User: The target is glycine--tRNA ligase from Mesangiospermae, possibly just one domain of it.

Target sequence: MLEVDCPCVTPEVVLKASGHVEKFTDLMVKDEKTGTCYRADHLLKDFCKEKLEKDLALPQEKADEFKRILAILDDFSAEELGAKIKEYGIVAPDTKNSLSDPYPFNLMFQTSIGPTGLSVG

Starting minibinder: GRNYLVAFAQKVERNGEERFLIADKDGNVKEYSEREVYREFAKDPNTPVVFIYDEKLGQYIIIVEQ

The predicted pose of the binder on its target:
Amino acid sequence: MLEVDCPCVTPEVVLKASGHVEKFTDLMVKDEKTGTCYRADHLLKDFCKEKLEKDLALPQEKADEFKRILAILDDFSAEELGAKIKEYGIVAPDTKNSLSDPYPFNLMFQTSIGPTGLSVG
Amino acid sequence: GRNYLVAFAQKVERNGEERFLIADKDGNVKEYSEREVYREFAKDPNTPVVFIYDEKLGQYIIIVEQ
């Protein structure tokens, strides 16, 4: 249910915001106890980089695996990110609490409403 | 026409206080108190700012006239 309590904002901008919600998202995970939110891809990226840089006993097979992940990370789906986060035991950096599955988090955007209807991308 | 900034906020609790997680257009998430939302996004005290809770998203939609 949407509640609007400011008469200065037109219904048109509310409808436009609702209609564009799915277009501007990043995949996040949240700390299941505190709600703190993290970029899912950043957590996986940081884990792989830290292992490659700091784990002196890292087997070559694992090093190759992490390098491959870093190379294609931008193409990972939510399911693939979630699976790797679970596989590697990645937890919230600040608390060590468990993380949610990845979910879309909406990004801010600008829009134009009114007689001219001009939008600036 | 009029220009608007539309932002989305996830509410979290910090030491008994409610705060808002907001991602910018590039995906950078910052945490704000309610007062900070008004200060950071409204250009002046008369700028209209509206909070709308969307149950489907589980997020607040924040609309600011530019």

Reply: All structures and binding effects here are computational predictions, with no experimental measurements behind them.

User: What does V29->T do to the binder?

Reply: It is predicted to impair binding, so valine stays. In the binder's third strand, both side chains rest against target M28. Threonine swaps a methyl for a hydroxyl, which probably suits the nonpolar methionine less well.

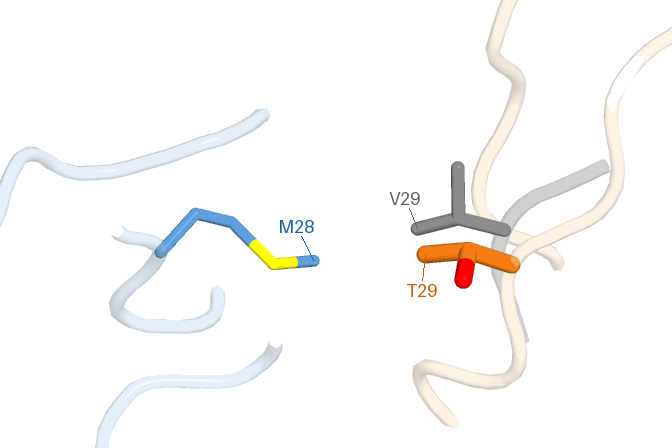
V29->T beside target M28, with the old side chain gray, the new one orange and target residues blue. Dashes in these pictures mark polar contacts in a single prediction; the text follows the consensus of the predictions, so the two can differ.

User: What about F51->L?

Reply: This candidate scores level with the start and is not kept. The fourth-strand phenylalanine only grazes target E3, and leucine has no lasting contact. Binder V50 and I52 lose touch with target C6 and V14, respectively, at no apparent cost.

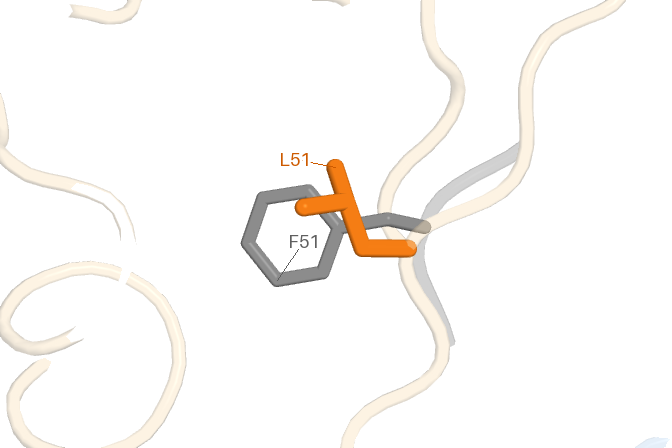
F51->L, with no target residue near enough to draw.

User: And I63->L?

Reply: Predicted binding is essentially unchanged, and isoleucine remains. From the fifth strand it meets target V13 and V14 in a helix, whereas leucine reaches only V13, and binder V50 loses target C6. This nonpolar patch seems to tolerate either shape.

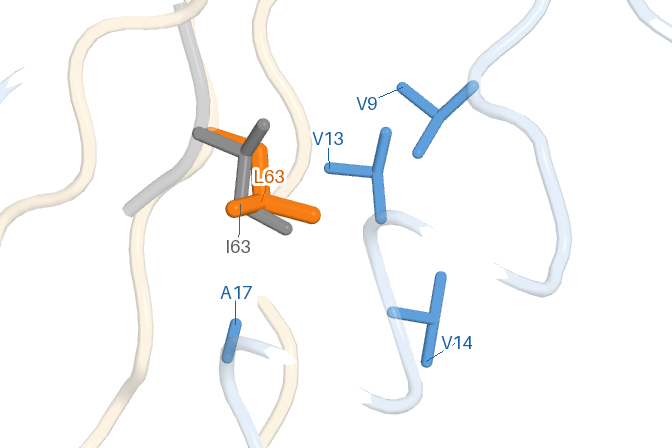
I63->L with target V9, V13, V14 and A17.

User: How does Q10->E fare?

Reply: It is expected to enhance affinity and becomes the best design so far. The first-strand glutamine hydrogen-bonds to target Y103 and lies against F105. Glutamate keeps both interactions, adds packing against Y103 and forms a salt bridge with target K30. The gain plausibly comes from placing a negative charge near that lysine with little change in shape.

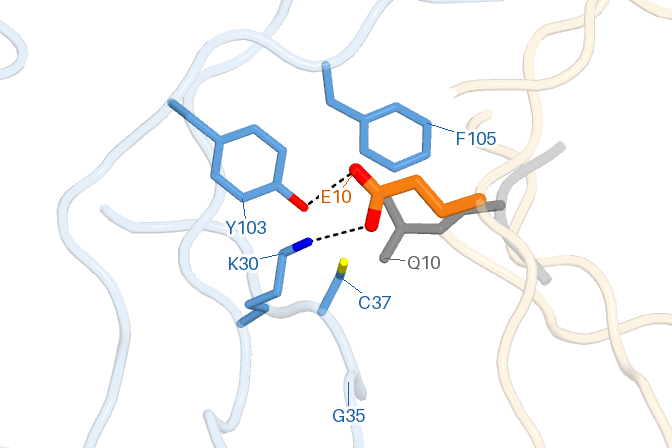
Q10->E with target K30, G35, C37, Y103 and F105.

User: With E10 in place, what happens with L21->Y?

Reply: It scores far below the best design so far and is dropped. The second-strand leucine only brushes target G35, C37 and F105, while tyrosine presses against G35, T36 and C37 and hydrogen-bonds to T36. Binder G27 gains a backbone hydrogen bond to target R39, and binder I61 meets target A17.

However, binder R14 loses its own hydrogen bond to T36, and binder E10 stops packing against target Y103. The bulky ring may make its contacts at its neighbors' expense.

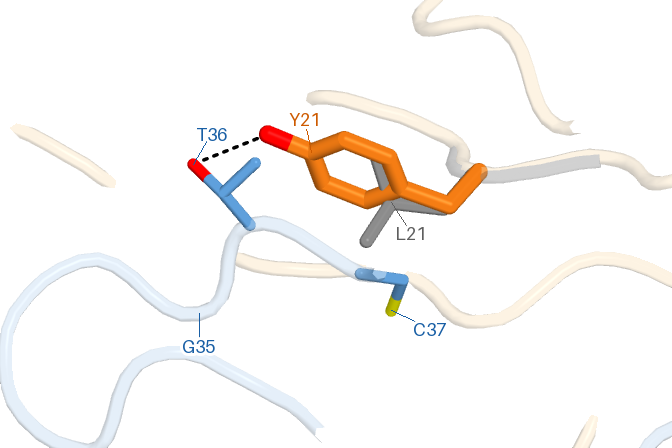
L21->Y with target G35, T36 and C37.

User: What does R2->E do?

Reply: The substitution is computed to be neutral and is not adopted. Either residue, early in the first strand, forms a backbone-to-backbone hydrogen bond with target I113. That bond needs no particular side chain, which may be why reversing the charge matters little.

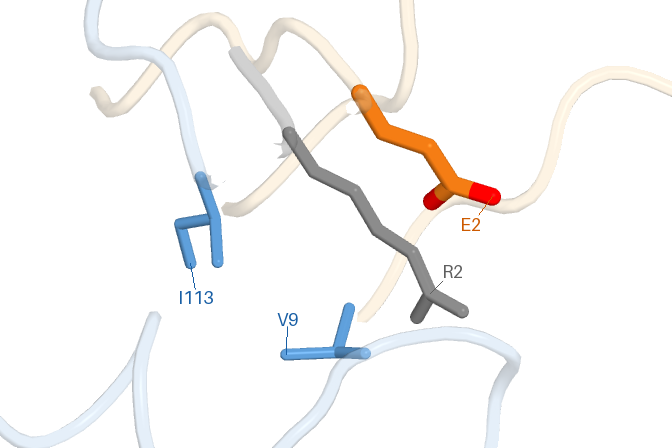
R2->E with target V9 and I113.

User: How about F8->E?

Reply: Binding is much less likely, by the model, so phenylalanine stays. Its ring extends from the first strand to target V21, N106, L107 and F109, a mostly hydrophobic group. With glutamate, the binder cannot be placed reliably, so its new contacts are unknown. Trading the ring for a charge probably removes an anchor.

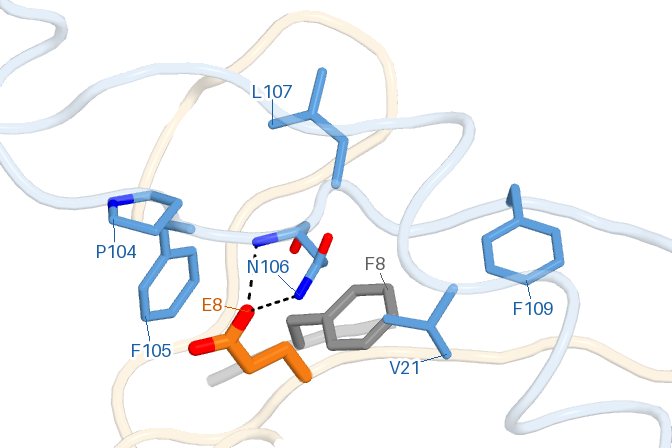
F8->E with target V21, P104, F105, N106, L107 and F109.

User: And R2->K?

Reply: It scores about the same as the best design so far, which retains arginine. Lysine preserves the backbone hydrogen bond to target I113, as glutamate does, again suggesting that the main chain does the work here.

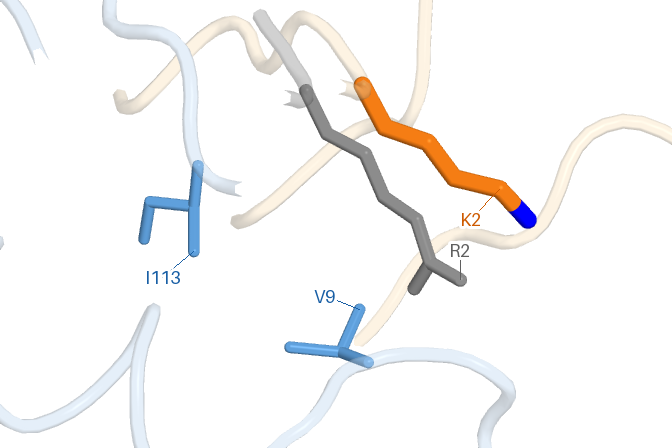
R2->K with target V9 and I113.

User: What comes of E10->L?

Reply: It is expected to reduce affinity sharply, and glutamate is retained. Leucine still touches target F105 but gives up the salt bridge to K30 and both the hydrogen bond and packing with Y103. Since glutamine also makes that hydrogen bond, the site appears to favor a polar tip, preferably a negative one.

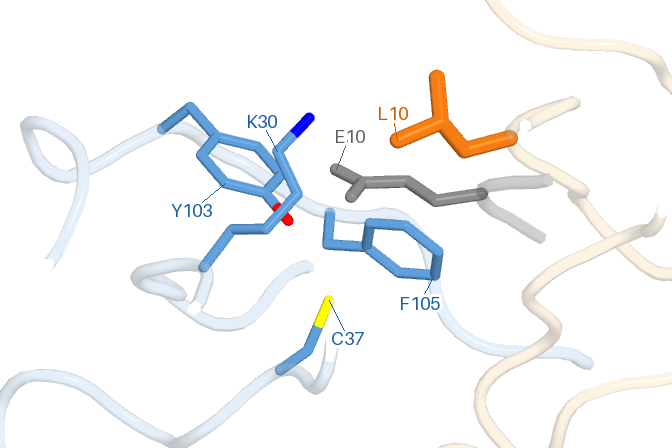
E10->L with target K30, C37, Y103 and F105.

User: Does I22->V change anything?

Reply: No real shift in binding is predicted, and it is set aside. Both side chains in the second strand only skim target M108, so removing one carbon probably costs the interface little.

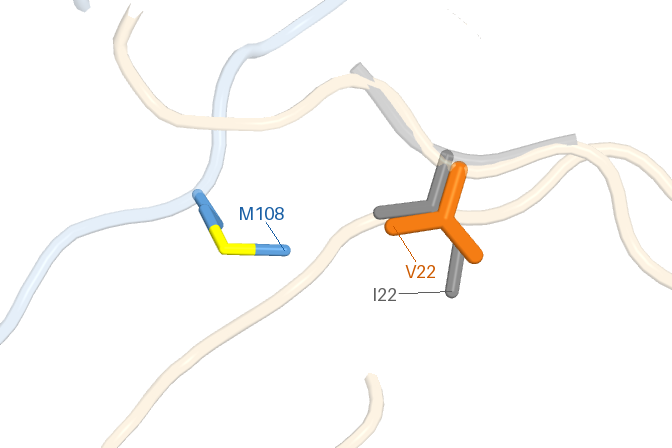
I22->V beside target M108.

User: How does L21->Q do?

Reply: This candidate is predicted to improve binding and becomes the best design so far, carrying E10 with it. Where leucine makes only glancing contact, glutamine hydrogen-bonds to the backbone of target G35 and C37 and nestles against T36 and C37. Its slender amide seems able to satisfy that strand's backbone without displacing neighbors as tyrosine does.

Binder G27 also gains its backbone hydrogen bond to target R39, but that appears with tyrosine too, so it cannot explain the difference between them.

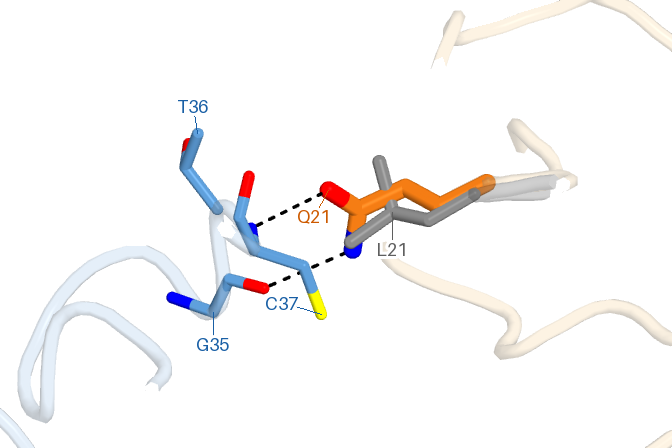
L21->Q with target G35, T36 and C37.

User: On that background, what about F8->R?

Reply: It is computed to be strongly unfavorable and is discarded. Phenylalanine sits against target N106, L107 and F109, whereas the arginine candidate has no dependable binding pose. With both charges faring badly, the likely need is for a nonpolar or aromatic side chain.

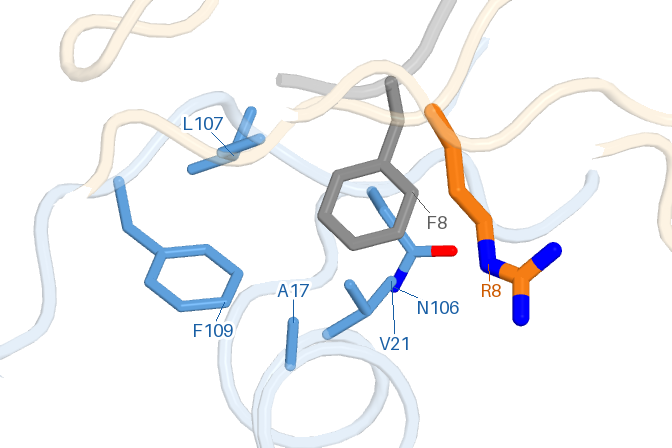
F8->R with target A17, V21, N106, L107 and F109.

User: What is the effect of A23->L?

Reply: It scores on a par with the best design so far, so alanine stays. This second-strand residue touches target F105 and makes a backbone-to-backbone hydrogen bond with M108. Leucine keeps both and also reaches target D26, M28, N106 and L107, while the binder's own D26 loses a backbone hydrogen bond to target R39. Gain and loss may cancel, though the contacts don't settle that.

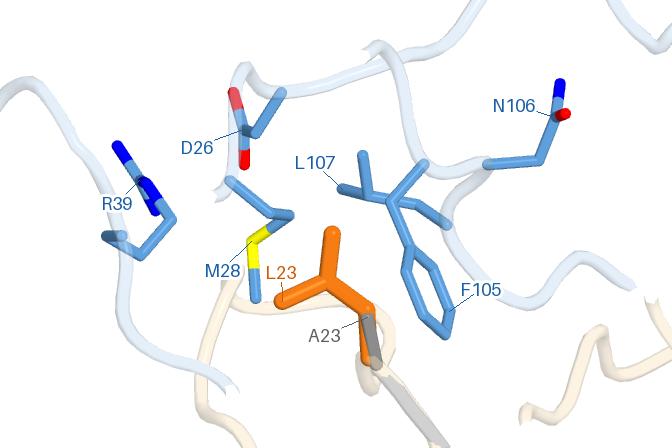
A23->L with target D26, M28, R39, F105, N106 and L107.

User: And N3->E?

Reply: Expected affinity holds steady, and the substitution is not carried forward. Asparagine in the first strand hydrogen-bonds to target S112. Glutamate does likewise and adds some packing there, so either polar side chain seems adequate.

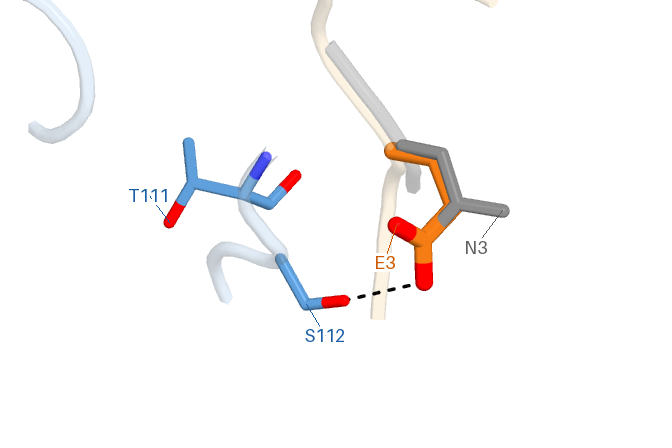
N3->E with target T111 and S112.

User: What happens with V29->K?

Reply: It is predicted to impair binding severely, and valine is kept. Valine lies against target M28, but with lysine the binder has no trustworthy placement. A long, charged side chain probably suits that nonpolar contact poorly, in keeping with the milder setback for threonine.

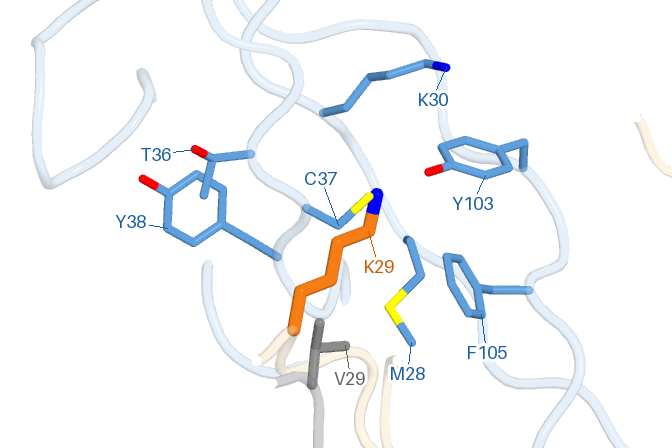
V29->K laid onto the earlier design's pose, with target M28, K30, T36, C37, Y38, Y103 and F105.

User: How about L57->Q?

Reply: Binding is about equally likely, by the model, and leucine remains. Both side chains touch target V21 from a binder loop. Binder P48 and V50 pick up contacts with target C8 and C6, respectively, and binder Q59 hydrogen-bonds to target N106. The contacts don't explain why these additions bring no benefit.

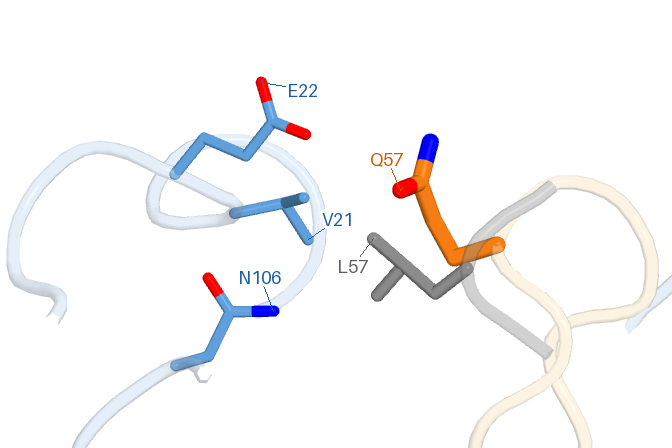
L57->Q with target V21, E22 and N106.

User: Which design comes out best overall?

Reply: The one with Q10->E + L21->Q, which scores far above the start and has a confidently predicted interface.

Final sequence: GRNYLVAFAEKVERNGEERFQIADKDGNVKEYSEREVYREFAKDPNTPVVFIYDEKLGQYIIIVEQ

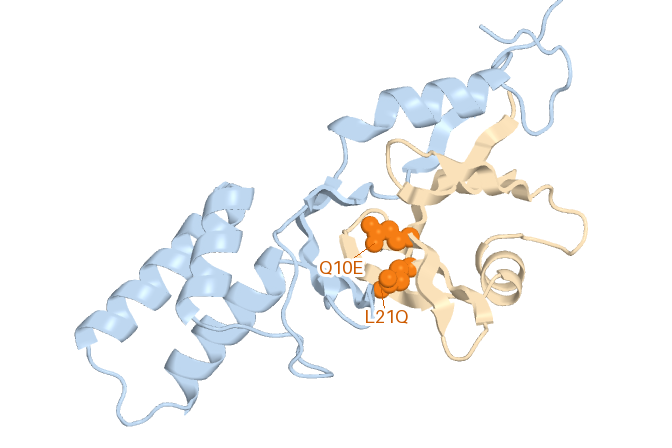
The whole final complex, with the target pale blue, the binder pale orange and side chains that differ from the start as orange spheres.

User: What does this target want from a binder?

Reply: The predictions favor a binder that pairs backbone to backbone with the target, through binder R2, Y4 and V6 opposite target I113, T111 and F109, and binder A23 opposite target M108.

Four binder side chains stand out. Position 8 favors phenylalanine over either charge, against target L107 and F109. Position 29 favors a compact nonpolar residue, valine, against target M28. Position 10 does best with glutamate, reaching target K30 and Y103. Position 21 does best with glutamine, bonding to the backbone of target G35 and C37. Binder positions 2, 3, 22, 23, 51, 57 and 63 tolerate the substitutions tried, without predicted gain.

The predictions argue against charge at position 8, threonine or lysine at 29, losing the polar tip at 10, and a bulky ring at 21. They reward side chains that match the local chemistry while preserving neighboring interactions, and extra contacts alone are not enough.